# Nanobody edits against a carboxymuconolactone decarboxylase-like protein

The target is a carboxymuconolactone decarboxylase-like domain-containing protein from Actinomycetes.

Target sequence: MTAMTQRMKFWGRMSAFARAQLRLTTAAKEGLGDPVLAELVVLRASQLNRCAFCIDMHVTNLREAGVGPRRIDLLPAWEESGDLYTARERAALALTEAVTVLTDGFVPDAVYARAAAHFDETELAHLIAVIVAINNWNRVNVTVRQPPGEEL

Starting nanobody, numbered sequentially along the chain: EVQLVESGGGVVQPGRSLRLSCAASGFFVAFSTLHWVRQAPGKGLEWIGNIGRIGTANYNPSLKSLVTISRDDSTNTLYLQMNSLRAEDTAIYYCARVSPGVSSSPGDIDGFDSWGKGTLVTVSS

Structure prediction before any mutation:
């Protein structure tokens, strides 16, 4: 009945900002060394922020990478999904929750320590950066109502 | 407007190397699945390879030792490096994009929504 009307073509209007955001995204991911992990993290953050464009994109990315449908479909309930995710992936997802929904408990020491047990200091810095970078993409795209599956 | 513009073709001698470029506008190469295909005179399209949305490259097994696909996100450009060129590598070379909202199987070349005009590579003595 009602189609969501995009409010602004932000990324085209703000081309310098777009390039900087892309550079942040690239720099964040380069040191993590696990593209599937990065995509699971950014998909989870996008679900928490309810960004339809980003969810659609990152589900597509995971499918293209050959990730099984159960790992994609059950991601919102990763805590209840046992060993469908590795301990390293679960630690990253816990940090993703805390950093994304920041003021709902901030980042508890236990969540940070769990991540530090599975990621060395450099890897953990990259993981934090990945989470922060996707949150920026989510916030812009939700604000301007970027339609899923359409050009930025 | 989505556009793809190939360049870098020309006449080269056998055994030489050549790098083709595909300049993209209207979308981010970093978030796209991009393909190289070629068409030799009188022949059908031959898939060369792709670079997927998460940065992984895949190649036609018959060409794997001869080609490398890469991209530069800062210049929004896709590249095809070709080495040890042979006369049979004479073709028009195209870059192509898979639609951003389409989930496609690996190796599926029927999902392209945008193509470049092509750049001619002629390998001759």
């Amino acid at each position: 009945m009602t189609a969501m009307t995009q409010r602004m073509k932000f990324w085209g209007r703000m081309s310098a900002f777009a390039r900087a955001q892309l550079r942040l995204t690239t720099a964040a991911k380069e040191g993590l060394g696990d593209p599937v992990l990065a995509e699971l993290v950014v998909l989870r953050a996008s679900q928490l922020n309810r960004c339809a464009f980003c969810i659609d994109m990152h589900v597509t990315n995971l499918r293209e990478a050959g990730v099984g449908p159960r790992r994609i479909d059950l991601l919102p309930a990763w805590e209840e999904s046992g060993d469908l995710y590795t301990a390293r992936e679960r630690a990253a997802l816990a940090l993703t929750e805390a950093v994304t929904v920041l003021t709902d408990g901030f980042v508890p020491d236990a969540v940070y320590a769990r991540a530090a047990a599975h990621f060395d200091e450099t890897e953990l810095a990259h993981l934090i950066a990945v989470i922060v970078a996707i949150n920026n993409w989510n916030r812009v795209n939700v604000t301007v109502r970027q339609p899923p599956g359409e050009e930025l | 407007e989505v556009q793809l513009v190939e360049s870098g073709g020309g006449v080269v001698q056998p055994g030489r190397s050549l790098r083709l470029s595909c300049a993209a506008s209207g979308f981010f190469v970093a978030f796209s699945t991009l393909h190289w295909v070629r068409q030799a005179p009188g022949k059908g399209l031959e898939w060369i390879g792709n670079i997927g949305r998460i940065g992984t490259a895949n190649y036609n097994p018959s060409l794997k030792s001869l080609v490398t696909i890469s991209r530069d996100d800062s210049t929004n450009t896709l590249y095809l490096q070709m080495n040890s060129l042979r006369a049979e590598d004479t073709a028009i070379y195209y870059c192509a994009r898979v639609s951003p909202g389409v989930s496609s199987s690996p190796g599926d070349i029927d999902g392209f929504d945008s193509w470049g005009k092509g750049t001619l590579v002629t390998v001759s003595s």

All structures and binding effects described here are computed, not measured.

## Design 1: p.Thr33His + p.Arg53Lys

Problem: The binder's Thr33, in CDR1, hydrogen-bonds to target Glu64, while its Arg53, in CDR2, forms a salt bridge with that glutamate. How do histidine and lysine compare?

Solution: The pair is predicted to weaken binding, so the start remains the working design. No reliable pose emerges, and neither edit can be blamed alone.

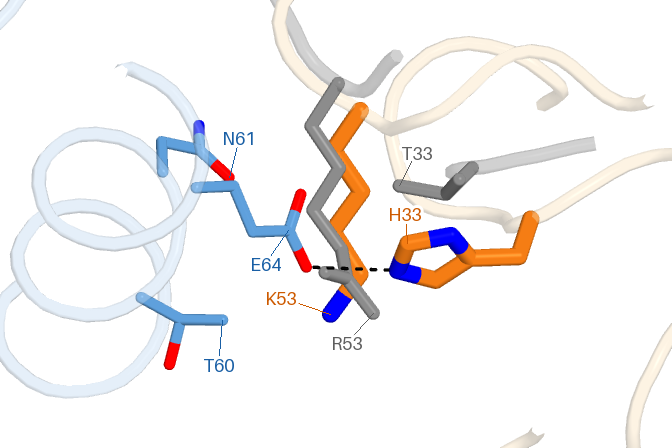
Edits p.Thr33His + p.Arg53Lys beside target Thr60, Asn61 and Glu64, with old side chains gray, new ones orange and target residues blue. Dashes in these pictures mark polar contacts in a single prediction; the description keeps to bonds found in a majority of the models.

## Design 2: p.Arg53Tyr + p.Arg97Tyr

Problem: Binder Arg53 and Arg97 (CDR3) form salt bridges with target Glu64 and Glu151, respectively. What if both become tyrosine?

Solution: The modelled interaction gets weaker. The new contacts are uncertain, but neutral tyrosine cannot form either salt bridge, a plausible cost.

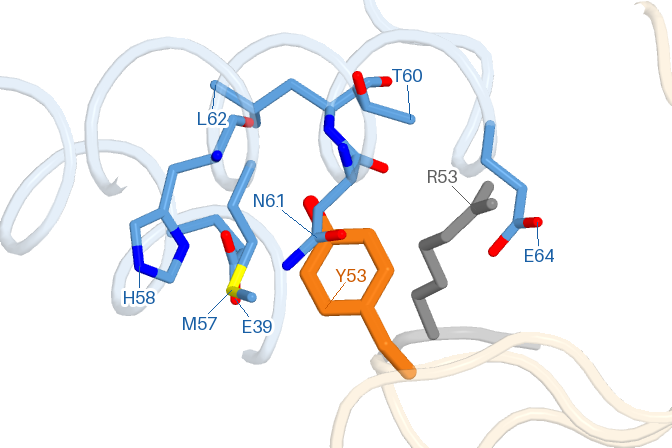
Edit p.Arg53Tyr, overlaid on the earlier pose, near target Met57, Asn61 and Glu64.

## Design 3: p.Arg53Thr + p.Pro100Asn

Problem: Binder Arg53 also rests against target Thr60 and Asn61, while CDR3's Pro100 grazes target Gly149 and Glu151. What do threonine and asparagine do here?

Solution: The calculation disfavors them and yields no dependable pose. Threonine lacks arginine's reach and charge, though losing proline may also loosen the loop.

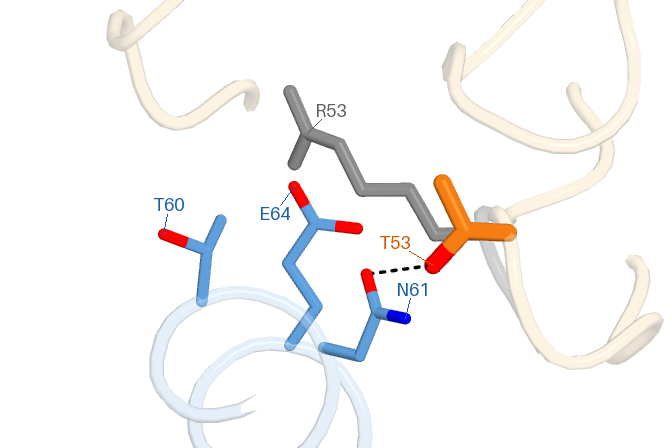
Edit p.Arg53Thr with target Thr60, Asn61 and Glu64.

## Design 4: p.Phe27Lys + p.Phe31Val

Problem: In CDR1, Phe27 brushes target Glu151, and Phe31 nestles among target Leu22, Met57, Trp137 and Leu152. How do lysine and valine fare?

Solution: The predicted effect is strongly negative. The geometry is unresolved, but valine may be too small to cover that hydrophobic patch.

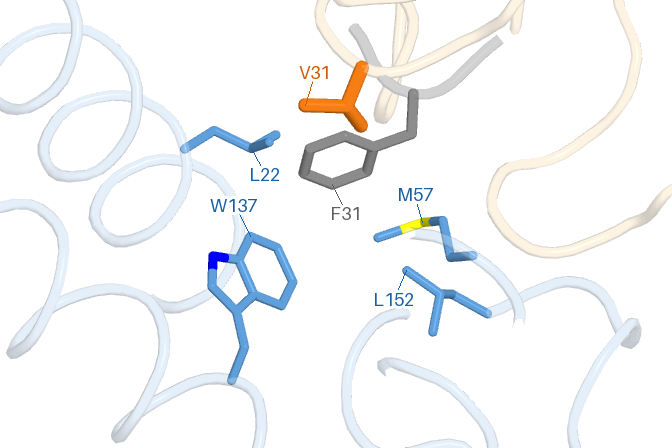
Edit p.Phe31Val among target Leu22, Met57, Trp137 and Leu152.

## Design 5: p.Phe28Leu + p.Ser103Glu

Problem: CDR1's Phe28 lies against target Leu22 and Leu152, and CDR3's Ser103 just reaches target Thr60 and Arg63. What follows from leucine and glutamate?

Solution: Predicted binding is far weaker, with no trustworthy pose. Leucine may offer too little surface, or target Glu64 may repel the added acid.

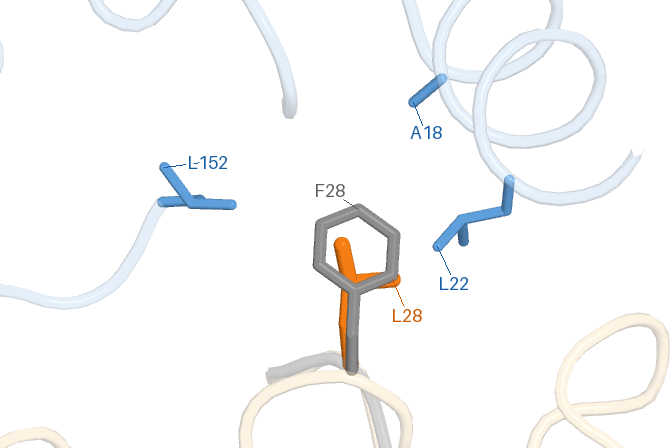
Edit p.Phe28Leu near target Ala18, Leu22 and Leu152.

## Design 6: p.Phe27Leu + p.Ile54Val

Problem: Binder Phe27 has little contact, whereas CDR2's Ile54 meets target Pro35, Glu39, Asn61 and Ala65. What happens when both shrink but stay hydrophobic?

Solution: Binding is expected to weaken, leaving the start as the working design. Valine may fill the site less fully, although its placement is too uncertain to tell.

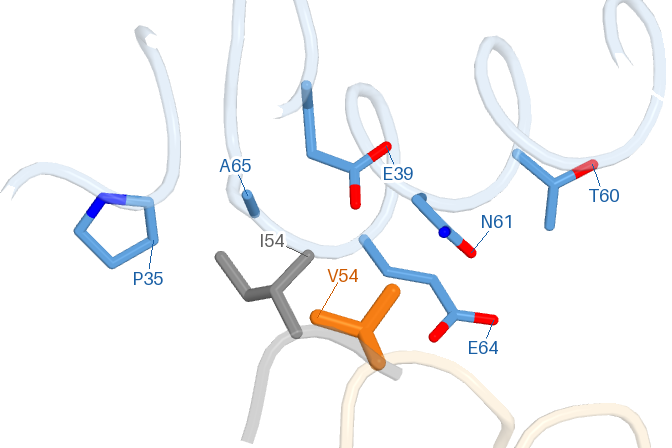
Edit p.Ile54Val beside target Pro35, Glu39, Asn61 and Ala65.

## Design 7: p.Gly52Met + p.Gly101Asn

Problem: Gly52 in CDR2 and Gly101 in CDR3 only skim target Glu64 and Asp56, respectively. What does giving them side chains do?

Solution: It is predicted to strengthen binding, and both edits enter the working design. Met52 leans on target Glu64, and Asn101 hydrogen-bonds to target Asp56. Binder Ser103 also gains contact with Glu64 and a hydrogen bond to the backbone of target Thr60. Together, the edits probably fill unused space along this helical surface.

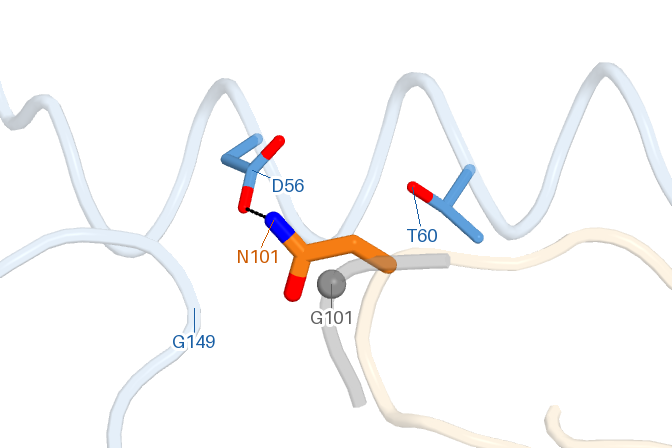
Edit p.Gly101Asn with target Asp56, Thr60 and Gly149.

## Design 8: p.Thr33Ser + p.Met52Asn

Problem: Binder Thr33 and Met52 both press against target Glu64, with Thr33 also hydrogen-bonding to it. How do serine and asparagine compare?

Solution: The predicted effect is about neutral, and the working design stays. Ser33 keeps the hydrogen bond and Asn52 keeps the packing, which may explain the tie.

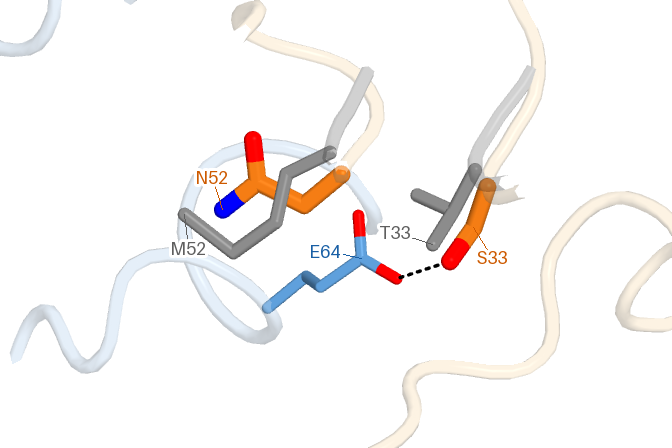
Edits p.Thr33Ser + p.Met52Asn around target Glu64.

## Design 9: p.Phe31Lys + p.Met52Asn

Problem: Binder Phe31 occupies the target's hydrophobic patch, and Met52 adjoins target Glu64. What if they become lysine and asparagine?

Solution: The modelled interaction gets much weaker, and no pose is convincing. Since Asn52 is tolerated in design 8, the likelier cause is trading an aromatic ring for a charge in nonpolar surroundings.

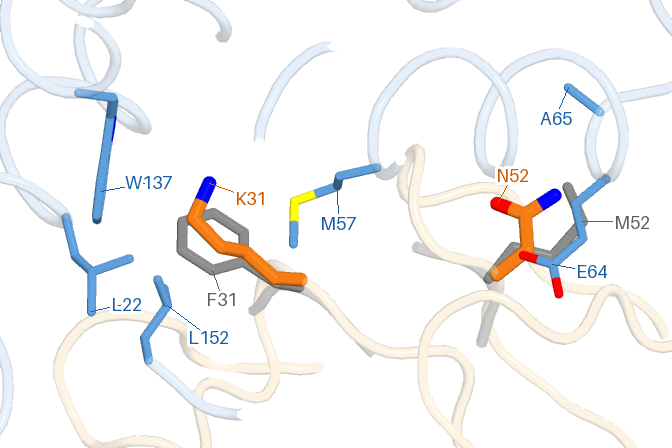
Edits p.Phe31Lys + p.Met52Asn with target Leu22, Met57, Glu64, Trp137 and Leu152.

## Design 10: p.Met52Tyr + p.Asn101Gly

Problem: Binder Met52 contacts target Glu64, and Asn101 hydrogen-bonds to target Asp56. What comes of a tyrosine plus a return to glycine?

Solution: This design is disfavored by the calculation. Tyr52 still meets Glu64, but the bond to Asp56 disappears, as does binder Ser103's bond to target Thr60. A looser hold by CDR3 may be responsible.

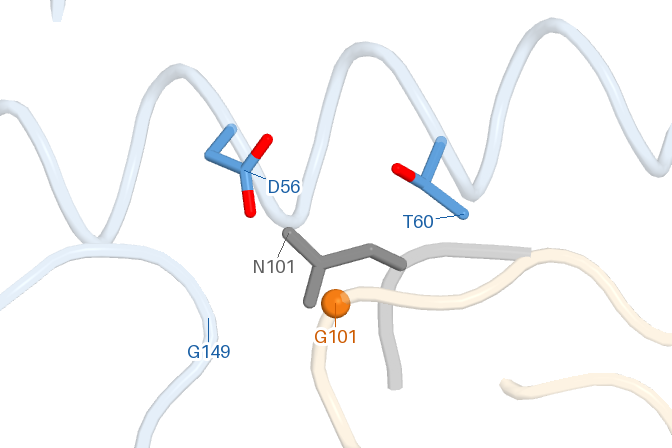
Edit p.Asn101Gly near target Asp56, Thr60 and Gly149.

## Design 11: p.Arg97Lys + p.Ser103Val

Problem: Binder Arg97 pairs with target Glu151, while Ser103 bonds to the target's Thr60 backbone and touches its Glu64. How do lysine and valine fare?

Solution: The modelled interaction gets stronger, making this the working design. Lys97 keeps the salt bridge and packs against Glu151, while Val103 gives up the hydrogen bond and lies on target Arg63 and Glu64. Binder Phe27 and Pro100 also settle against Glu151. Closer packing probably explains the pair's gain.

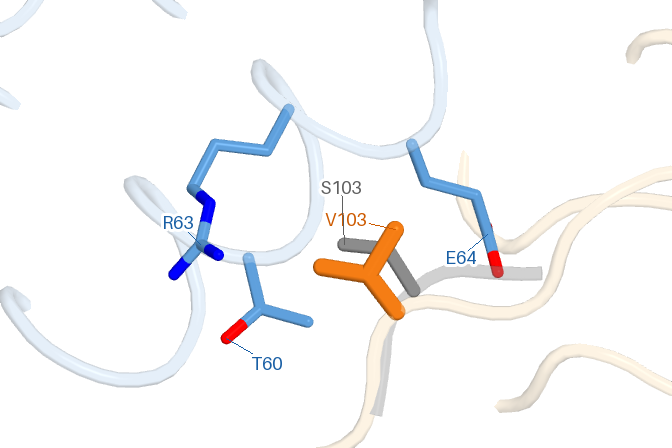
Edit p.Ser103Val beside target Thr60, Arg63 and Glu64.

## Design 12: p.Arg53Phe

Problem: Binder Arg53 touches target Asn61 and holds target Glu64 through a salt bridge and a backbone hydrogen bond. What does phenylalanine do here?

Solution: It is predicted to weaken binding sharply. The ring reaches target Met57, His58 and Asn61, but both links to Glu64 vanish. The added packing apparently cannot replace them.

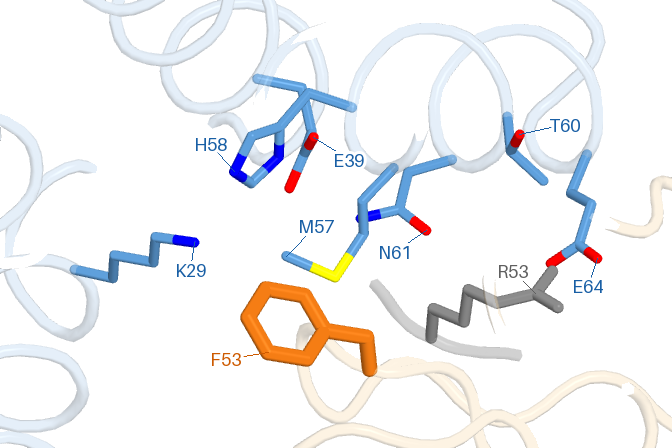
Edit p.Arg53Phe with target Met57, His58, Asn61 and Glu64.

## Design 13: p.Met52Lys + p.Lys97Asn

Problem: Binder Met52 rests on target Glu64, and Lys97 pairs with target Glu151. What if the positive charge moves from position 97 to 52?

Solution: The calculation strongly disfavors the move. Lys52 touches Glu64 without forming a salt bridge, and Asn97 hardly reaches Glu151. Losing a charge pair without replacement is a likely cause.

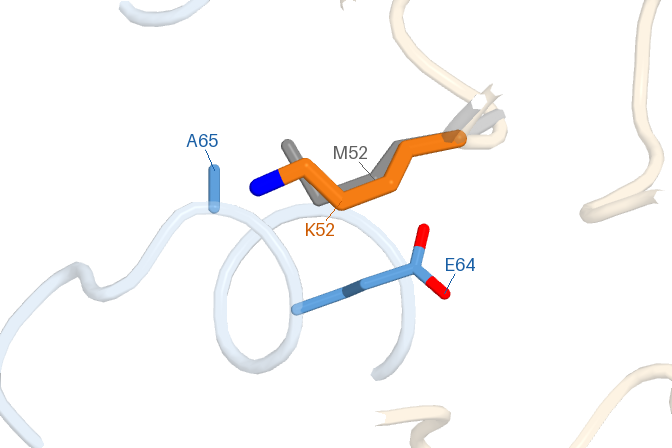
Edit p.Met52Lys near target Glu64 and Ala65.

## Design 14: p.Phe31Arg + p.Ser104Phe

Problem: Binder Phe31 covers the hydrophobic patch, and CDR3's Ser104 hydrogen-bonds to target Glu64. What follows from arginine and phenylalanine?

Solution: Predicted binding falls steeply. Arg31 touches the same residues as the old ring, but brings a charge among nonpolar groups, and Phe104 loses the bonds to Glu64. Either could account for the drop.

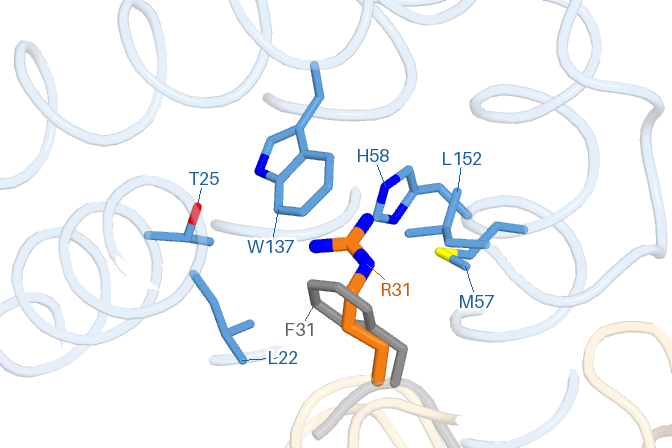
Edit p.Phe31Arg among target Leu22, Met57, Trp137 and Leu152.

## Design 15: p.Ile54Trp

Problem: In the working design, Ile54 sits against target Pro35 and Glu39. How does tryptophan compare?

Solution: The modelled interaction becomes far weaker. Trp54 meets target Pro35, Asn61, Glu64 and Ala65, but Glu64 loses its packing with binder Thr33 and its backbone hydrogen bond with binder Arg53. The bulky ring seems to disturb its neighbors.

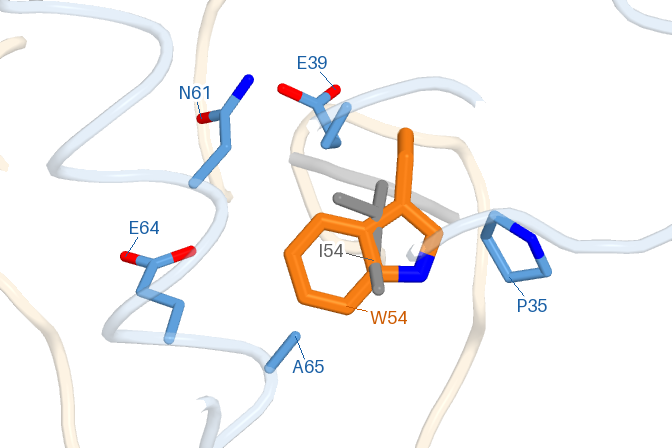
Edit p.Ile54Trp beside target Pro35, Glu39, Asn61, Glu64 and Ala65.

## Design 16: p.Arg53Lys + p.Asn101Met

Problem: Binder Arg53 bridges to target Glu64, and Asn101 now lies against target Gly149. What do lysine and methionine change?

Solution: The predicted effect is negative. Lys53 keeps both links to Glu64, and Met101 adds contact with target Asp56, though binder Pro100 slips off Gly149. These contacts do not clearly explain the decline.

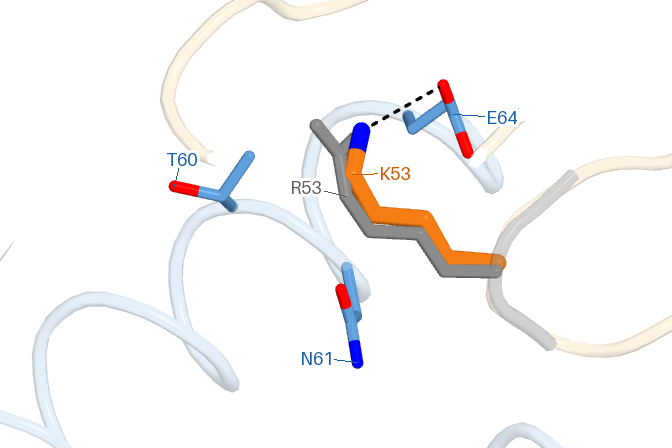
Edit p.Arg53Lys with target Thr60, Asn61 and Glu64.

## Design 17: p.Asn101His

Problem: Binder Asn101 contacts Gly149 in a target loop. What if histidine takes its place?

Solution: Predicted binding is essentially unchanged, so Asn101 stays. His101 adds a hydrogen bond to the Gly149 backbone, which may merely replace one made with water.

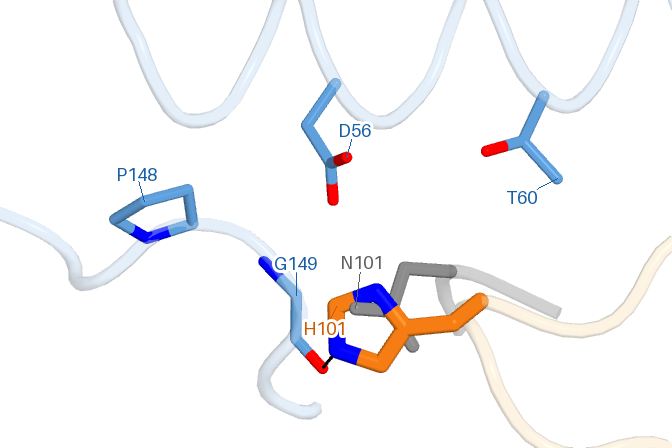
Edit p.Asn101His near target Asp56, Pro148 and Gly149.

## Design 18: p.Thr33Ser

Problem: Binder Thr33 both touches and hydrogen-bonds to target Glu64. What does removing just its methyl group do?

Solution: The calculation favors the edit, which joins the working design. Ser33 keeps the hydrogen bond, while binder Phe28, Met52 and Arg53 gain contact with target Leu22, Ala65 and Thr60, respectively. The smaller residue may let its neighbors settle closer, a benefit perhaps masked in design 8 by Asn52 or the different CDR3.

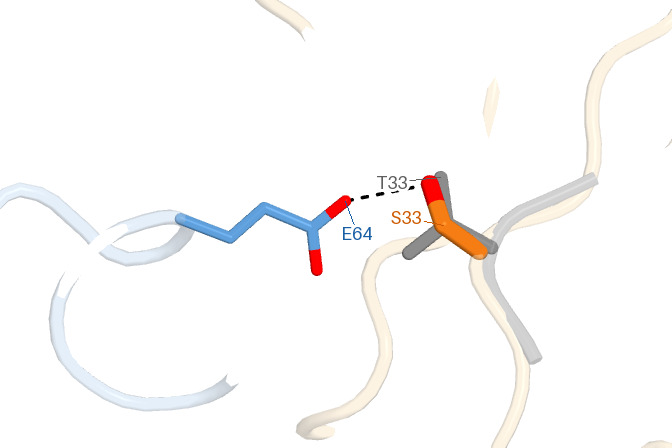
Edit p.Thr33Ser beside target Glu64.

## What this target wants from a binder

Design 18 ranks best overall, carrying p.Thr33Ser + p.Gly52Met + p.Arg97Lys + p.Gly101Asn + p.Ser103Val. The calculation favors it far above the start and models its interface confidently.

Final sequence: EVQLVESGGGVVQPGRSLRLSCAASGFFVAFSSLHWVRQAPGKGLEWIGNIMRIGTANYNPSLKSLVTISRDDSTNTLYLQMNSLRAEDTAIYYCAKVSPNVVSSPGDIDGFDSWGKGTLVTVSS

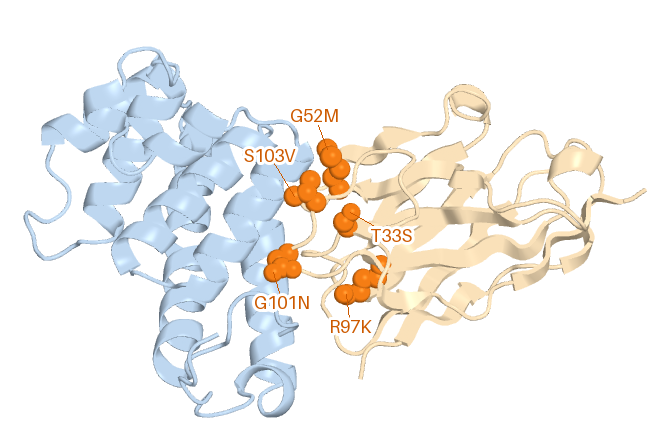
The final complex, with the target pale blue, the binder pale orange and side chains that differ from the start as orange spheres.

The predictions favor a binder that surrounds target Glu64 with arginine at 53, a small hydroxyl side chain at 33, and packing from Met52 and Val103, although those two arrive only alongside other edits. They also favor a positive charge at binder position 97 facing target Glu151, phenylalanines at 28 and 31 over the hydrophobic patch, and medium-sized isoleucine at 54. Binder position 101 accepts asparagine or histidine about equally.

The clearest things to avoid, by the calculation, are phenylalanine in place of binder Arg53 and tryptophan at 54. Paired edits also argue against small or charged residues at 31 and neutral ones at 97.